# Varying a minibinder against peptide-methionine (R)-S-oxide reductase

The target is peptide-methionine (R)-S-oxide reductase: MPDKANISEDRWREILTPEQFQVLRGKGTERAFSGAYWDEHDEGIYRCAGCSEALFSSESKFESGTGWPSFSEVIEEGRVRTEEDHTLGMRRVEVLCANCEGHLGHVFPDGPALGGARYCINSVALALDSDEVSAEE

The starting binder: QNLSLKEVIEILDKFEKELEKNPDDVDKVYELIEFMDSLRGQFPKEFKEFIKKIYNTYKKNKKKFAKEVRKLLKIFLKKVKKLQ

This is the structural model for those sequences.
């Protein structure tokens, strides 16, 4: 029974699809408008595709016009972690799953709420769980 | 480090030149879209002008673009325009 800290990159490669591995472990970005969830409207909980931790509620999902699923907030404090990222020649804030350290995407300060965030997340890093109602545990 | 507005315009000009020169380069369109997404976060007030710039290039070159490039640019511009 491995915890997140003991899973090797070789084991991740066995567990994840190549596309999931490229994003979650390789810090890649899926192509805009190519993922499962950029235009998804079903209710549910978006879980980490690597470790199944709940990350975002469909209730915080909004249309950003950017070709990736976007969320205004994390489902619960502590479920993601952030780091500075200087790729693309500019400073961005990387968002990682706090449980498995998988790369999820980036967060920006131009969200829809006053002073709010836009979590711009790769669909391939998520799995929508439609059997659960958001906001209830 | 933040890019200046002048540097952003120069980078966008380079993207546009590359697409005009290689109108079937779908990968370049994906790179542009990711760059634009990051610009929105860094230049929220100027983003509308960046979109207008890309739209003008799309309109000018529409017939020259390969089908896949045209379709992808159209989807992007339509989606982002609805939210301005």
């Amino acid at each position: 029974m491995p915890d997140k800290a003991n899973i090797s990159e070789d084991r991740w490669r066995e567990i994840l699809t190549p596309e999931q591995f490229q994003v979650l472990r390789g810090k890649g970005t899926e192509r805009a408008f190519s993922g499962a969830y950029w235009d998804e409207h079903d209710e549910g909980i978006y879980r980490c595709a690597g470790c199944s931790e709940a990350l975002f509620s469909s209730e915080s999902k909004f249309e950003s016009g950017t070709g990736w699923p976007s969320f205004s907030e994390v489902i619960e404090e502590g479920r993601v972690r952030t780091e500075e990222d200087h790729t693309l020649g500019m400073r961005r804030v990387e968002v990682l799953c706090a449980n498995c350290e998988g790369h999820l995407g980036h967060v920006f300060p131009d969200g829809p709420a006053l002073g709010g965030a836009r979590y711009c997340i790769n669909s391939v890093a998520l799995a929508l769980d439609s059997d659960e109602v958001s906001a209830e545990e | 480090q933040n890019l200046s507005l002048k540097e952003v315009i120069e980078i966008l000009d380079k993207f546009e030149k590359e697409l005009e020169k290689n109108p079937d380069d779908v990968d370049k369109v994906y790179e542009l879209i990711e760059f634009m997404d990051s610009l929105r976060g860094q230049f929220p007030k100027e983003f509308k002008e960046f979109i207008k710039k890309i739209y003008n290039t799309y309109k000018k070159n529409k017939k020259k673009f390969a089908k896949e490039v045209r379709k992808l640019l159209k989807i992007f511009l339509k989606k982002v325009k609805k939210l301005q």

All structures here are computer models, and the effects on binding are predicted from them, not measured.

## Round 1: Asp27→Gln

With Asp27→Gln in the binder's helix 2, predicted affinity falls sharply. Asp27 forms a salt bridge with target Arg31, and the variant cannot be placed reliably on the target. An amide can hydrogen-bond but carries no charge, so the missing ion pair is the likely cause. The starting design remains the reference.

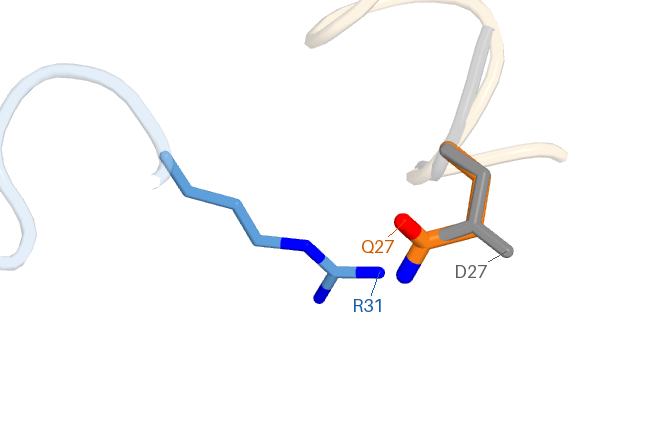
Asp27→Gln laid onto the reference pose beside target Arg31, with the old side chain gray, the new one orange and the target residue blue. Dashes in these pictures mark polar contacts in a single prediction; the text goes by what most predictions agree on, which may be fewer bonds.

## Round 2: Glu34→His + Asp37→Arg

Glu34→His + Asp37→Arg, both in helix 2, gives a large predicted loss. In the reference, Glu34 pairs with target Arg92 and Asp37 with target Arg118. The variant has no dependable pose. Removing both acids and adding a positive charge probably suits this basic patch poorly, though the changes cannot be judged separately.

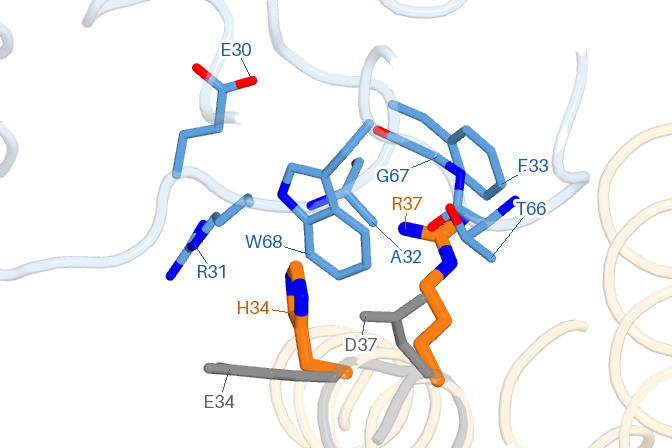
Glu34→His + Asp37→Arg overlaid on the reference pose, with target residues including Arg31, Phe33, Thr66 and Trp68.

## Round 3: Ser38→Glu

Predicted binding is weaker with Ser38→Glu. This helix 2 serine lies against target Met90 and Phe108 and hydrogen-bonds to target Arg92. Glutamate may be too large for the space, but its contacts are unknown because the variant's placement is uncertain.

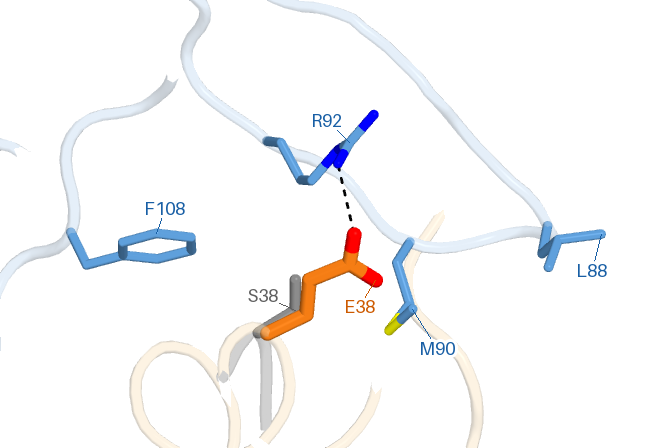
Ser38→Glu with target Leu88, Met90, Arg92 and Phe108.

## Round 4: Gln42→Val + Leu83→Arg

The modelled interface deteriorates badly with Gln42→Val + Leu83→Arg. Gln42, in helix 2, only grazes target Met90 and Arg91, while Leu83, in helix 4, rests on target Glu63, Ser64 and Gly65. No convincing pose emerges. Lost leucine packing could be responsible, as could valine's poor fit to a helix.

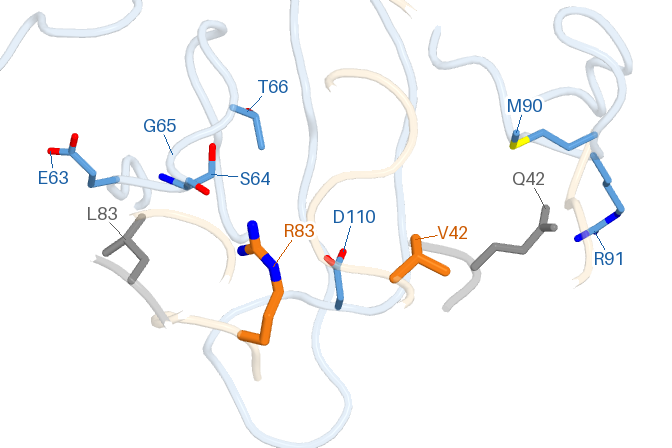
Gln42→Val + Leu83→Arg superposed on the reference pose, with target residues including Glu63, Ser64, Gly65, Met90 and Arg91.

## Round 5: Ile51→Gly + Ile54→Ala

Ile51→Gly + Ile54→Ala, in helix 3, gives a large predicted gain and becomes the reference. Neither isoleucine touches the target consistently, and afterwards Gly51 merely brushes target Gly65. The whole binder shifts, however. Its Arg40 gains contact with target Ser64 and a hydrogen bond to the backbone of target Asp110, and its Phe47 settles on target Thr66.

In exchange, binder Asp37 leaves target Thr66, binder Ile75 leaves target Phe33, and binder Ser38 loses its hydrogen bond to target Arg92. Removing bulk probably lets the helices seat differently, though neither change can be credited alone.

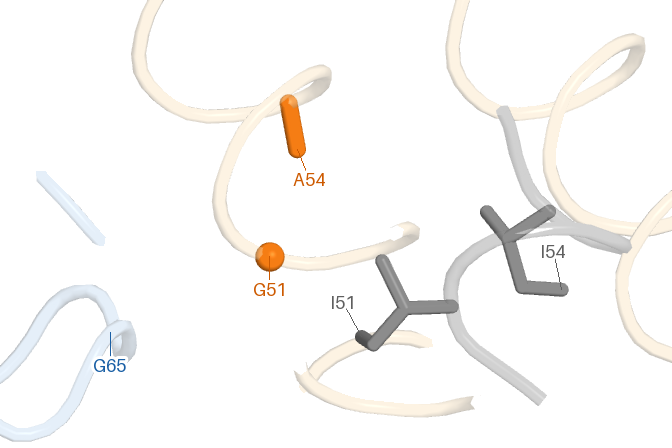
Ile51→Gly + Ile54→Ala near target Gly65, with the old binder laid onto the new pose.

## Round 6: Glu34→Phe

Predicted affinity falls steeply with Glu34→Phe. The glutamate hydrogen-bonds to target Thr29 and pairs with Arg92. The ring lies against target Thr29, Trp68, Leu88 and Arg92 but makes neither polar interaction. Binder Arg40 also loses contacts with target Ser64 and Asp110. The added packing apparently cannot compensate, even with a new hydrogen bond from binder Tyr55 to target Glu63.

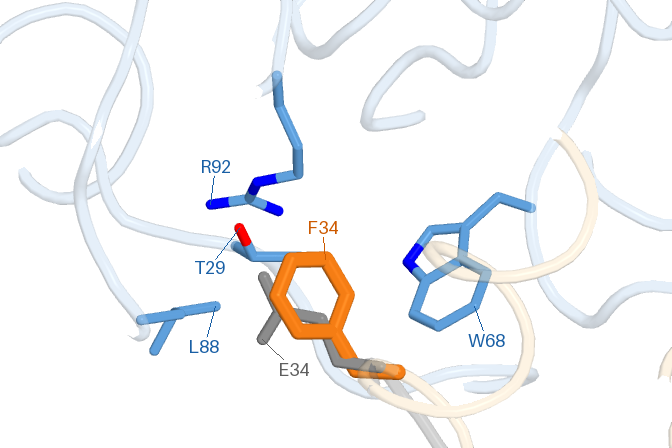
Glu34→Phe among target Thr29, Trp68, Leu88 and Arg92.

## Round 7: Val26→Met + Phe47→Leu

Val26→Met + Phe47→Leu makes predicted binding much weaker. Val26, in helix 2, only skims target Arg31, whereas Phe47 sits on target Thr66. Neither replacement keeps a steady contact, and binder Arg40 loses its salt bridge and hydrogen bond to target Asp110. The missing ring is the likelier cause, but the methionine may contribute.

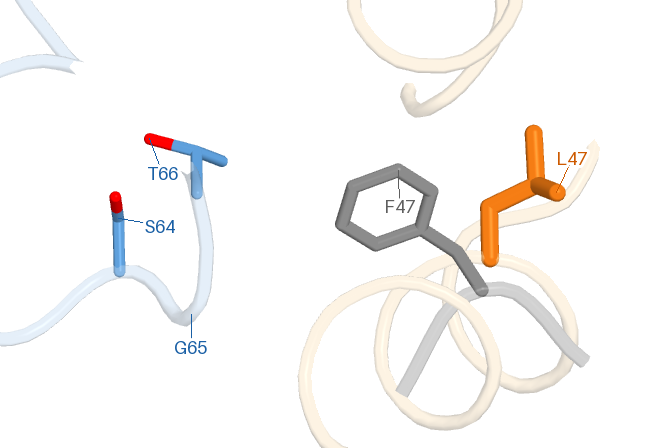
Phe47→Leu beside target Ser64, Gly65 and Thr66.

## Round 8: Ile33→Leu

Predicted affinity rises with Ile33→Leu, and the change is carried forward. The side chain, in helix 2, trades contact with target Trp68 for contact with Ala32. That swap does not obviously explain the gain. Leucine branches farther from the backbone and generally suits helices better, which may help.

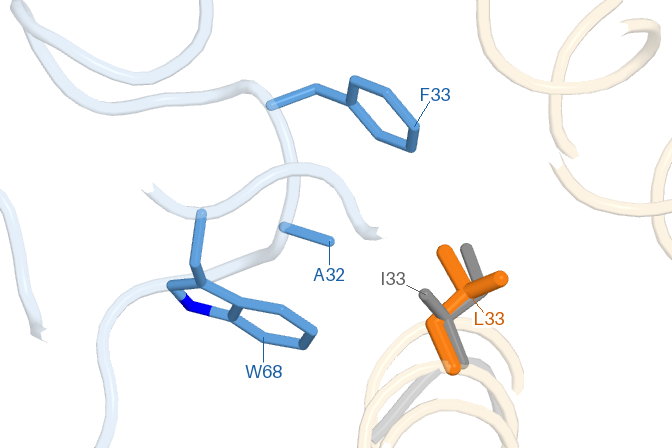
Ile33→Leu with target Ala32, Phe33 and Trp68.

## Round 9: Asp37→Met

Asp37→Met brings a large predicted loss. Methionine keeps the packing against target Thr66 and Trp68, and the backbone hydrogen bond to target Arg118 survives. Only the salt bridge to that arginine disappears, which strongly suggests that the charge is what matters here.

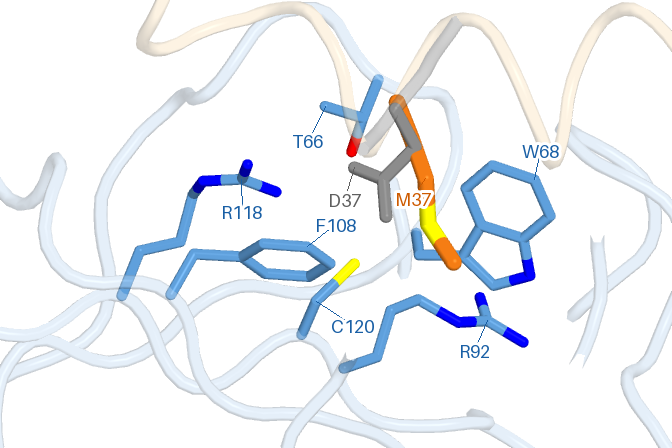
Asp37→Met with target residues including Thr66, Trp68 and Arg118.

## Round 10: Ser38→Glu

Tried on the present reference, Ser38→Glu makes the modelled interface deteriorate severely. Glutamate retains the serine's contacts with target Met90 and Phe108 and adds a salt bridge to target Arg92, so the contacts alone do not explain the result. Crowding or the cost of partly burying a charge would fit both rounds with this change, especially as binder Glu34 already pairs with that arginine.

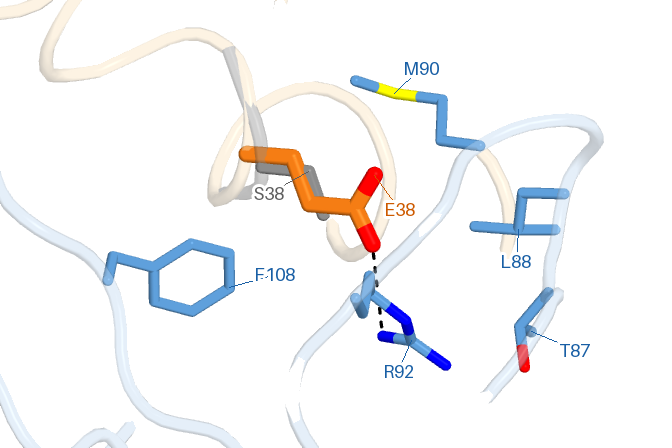
Ser38→Glu amid target Thr87, Leu88, Met90, Arg92 and Phe108.

## Round 11: Leu3→Lys

Leu3→Lys leaves predicted affinity about level, and the reference keeps leucine. In this loop near the binder's N-terminus, packing against target Met90 gives way to a hydrogen bond with the backbone of target Gly89. Helix 2 gains contact with target Phe108 through Asp37 but loses packing on target Leu88 and Met90. These trades seem to cancel.

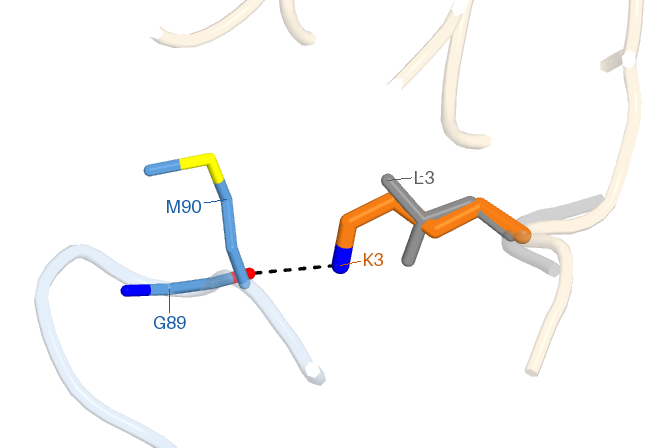
Leu3→Lys next to target Gly89 and Met90.

## Round 12: Glu34→Phe

Glu34→Phe, now with Leu33 as its neighbour in the binder, again gives much weaker predicted binding. The glutamate's links to target Thr29 and Arg92 are given up, and this time the model finds no trustworthy arrangement. A loss in both backgrounds argues that this position needs its carboxylate.

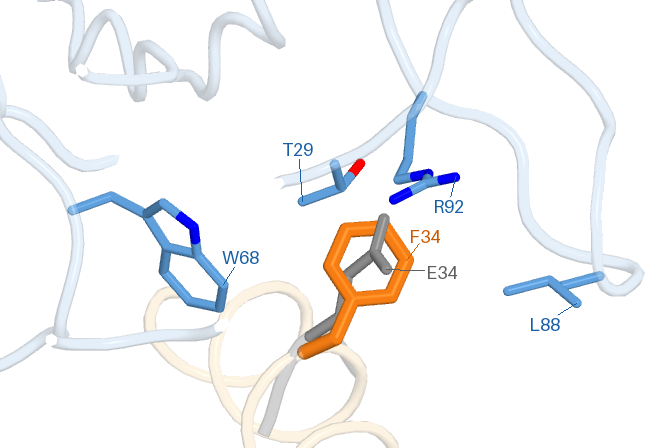
Glu34→Phe with target Thr29, Trp68, Leu88 and Arg92.

## Round 13: Tyr55→Lys

The modelled interface improves with Tyr55→Lys in helix 3, and this variant becomes the reference. Like the tyrosine, lysine lies against target Phe33 and Trp38, but it also forms a salt bridge with target Glu63. Its hydrocarbon stem appears to stand in for the ring, so the ion pair comes without sacrificing those contacts.

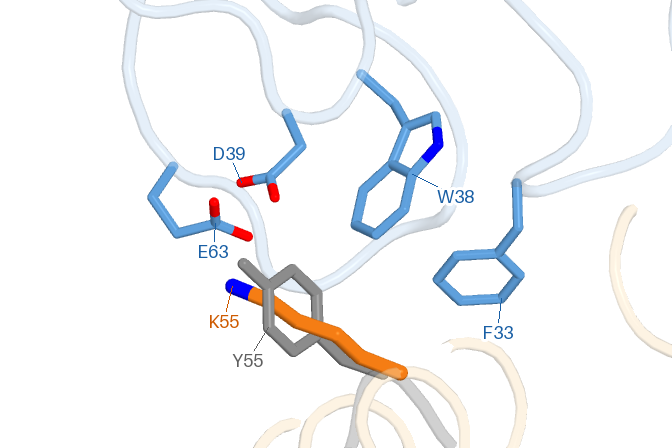
Tyr55→Lys with target Phe33, Trp38, Asp39 and Glu63.

## Round 14: Phe47→Asn

Phe47→Asn produces a predicted loss. The small, polar asparagine does not maintain the ring's contact with target Thr66, and binder Arg40 stops packing against target Asp110. Binder Ser38 regains its hydrogen bond to target Arg92, apparently too little to compensate. As in round 7, replacing Phe47 coincides with a disturbance at Arg40.

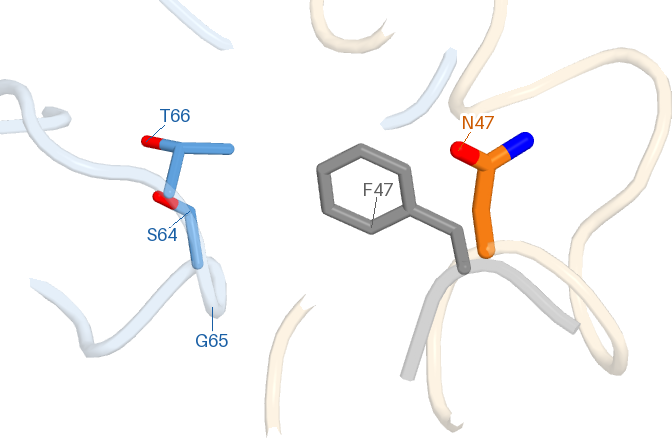
Phe47→Asn near target Ser64, Gly65 and Thr66.

## Round 15: Arg40→Asn

With Arg40→Asn in helix 2, predicted affinity falls a long way. The arginine hydrogen-bonds to the backbones of target Ser64 and Asp110 and forms a salt bridge with the latter. Asparagine keeps only a contact with target Arg118. Arginine's reach and charge thus seem to outweigh any repulsion from that nearby positive residue.

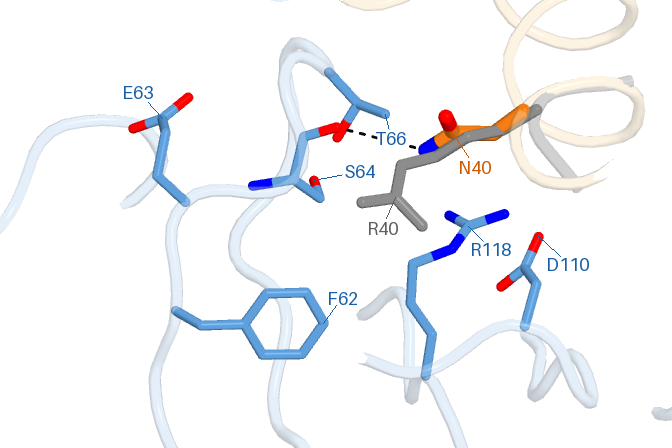
Arg40→Asn with target residues including Ser64, Asp110 and Arg118.

## Round 16: Asp37→Leu + Arg40→Phe

A large predicted loss follows Asp37→Leu + Arg40→Phe. Hydrophobic side chains replace the salt-bridge partners of target Arg118 and Asp110, and the binder's position can no longer be assigned with confidence. The effects are not separable here, but the result agrees with the single changes in rounds 9 and 15.

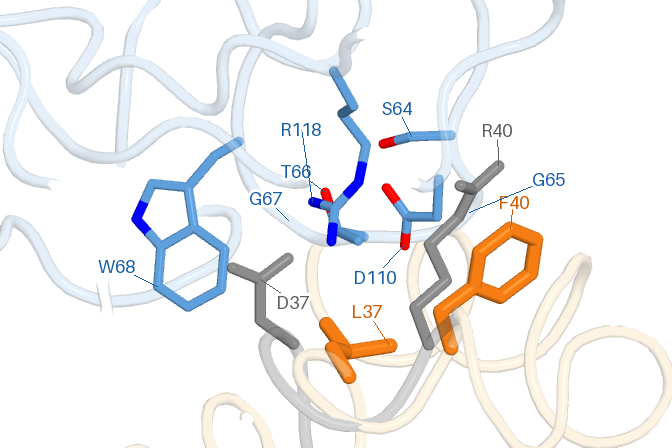
Asp37→Leu + Arg40→Phe laid onto the reference pose, with target residues including Ser64, Trp68, Asp110 and Arg118.

## Round 17: Arg40→Asp + Lys59→Met

Predicted binding is far weaker with Arg40→Asp + Lys59→Met. The first change reverses the charge facing target Asp110. The second removes a helix 3 lysine that lies on target Trp38 and pairs with target Asp39. Repulsion and lost ion pairs are plausible causes, but there is no reliable pose to check, and the lysine's own share is unknown.

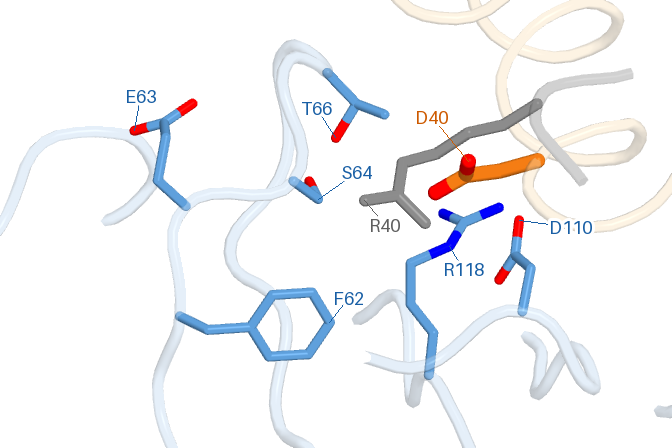
Arg40→Asp overlaid on the reference pose, with target residues including Ser64, Asp110 and Arg118.

## Round 18: Phe47→Asp

The modelled interface deteriorates sharply with Phe47→Asp. Contact with target Thr66 goes, and binder Arg40 loses its packing on target Ser64 and its salt bridge and hydrogen bond to target Asp110. A new hydrogen bond from binder Tyr58 to the backbone of target Phe33 does not offset this. The acid may draw Arg40 away from its partners, which would explain why it costs more than asparagine.

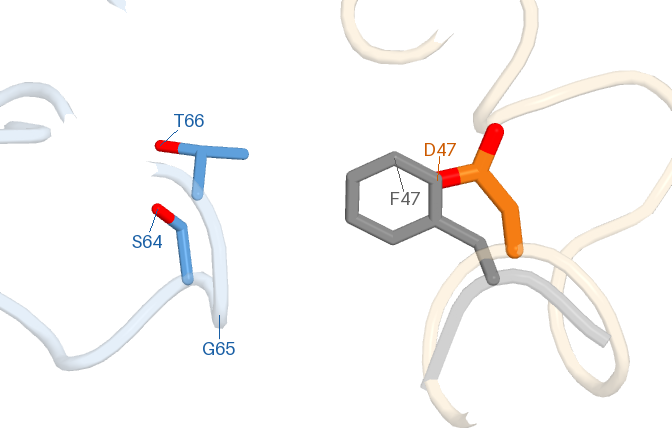
Phe47→Asp beside target Ser64, Gly65 and Thr66.

## The best design: Ile33→Leu + Ile51→Gly + Ile54→Ala + Tyr55→Lys

The best design is the round 13 variant, which carries the changes from rounds 5, 8 and 13. Its complex is modelled with confidence, and its predicted binding is far stronger than that of the starting binder.

Its sequence: QNLSLKEVIEILDKFEKELEKNPDDVDKVYELLEFMDSLRGQFPKEFKEFGKKAKNTYKKNKKKFAKEVRKLLKIFLKKVKKLQ

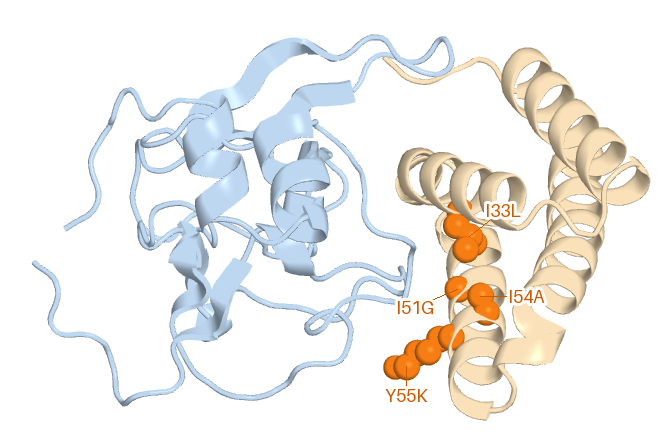
The final complex, with the target pale blue, the binder pale orange and the changed binder residues Leu33, Gly51, Ala54 and Lys55 as orange spheres.

## What this target wants from a binder

The predictions favor matched charges along binder helix 2. Asp27, Glu34 and Asp37 face target Arg31, Arg92 and Arg118 respectively, while binder Arg40 reaches target Asp110 and the backbone of Ser64. On the same helix, leucine is preferred to isoleucine at position 33, and the small serine to glutamate at 38. Binder Tyr30 and Phe35 add packing, but their importance is untested.

On helix 3, the models favor Phe47 against target Thr66, where it probably also supports binder Arg40. Small residues at 51 and 54 are favored as a pair, and lysine at 55 combines packing on target Phe33 and Trp38 with a salt bridge to Glu63. Binder Lys59 pairs similarly with target Asp39, though it is never changed alone. Outside the helices, binder position 3 accepts either leucine or lysine.

The predictions argue against neutralizing or reversing the interface charges of helix 2, trading them for hydrophobic bulk, or putting a smaller or polar residue in place of Phe47. An extra salt bridge is no guarantee of a predicted gain, as glutamate at 38 shows: it seems to help where the side chain has room and the existing packing survives.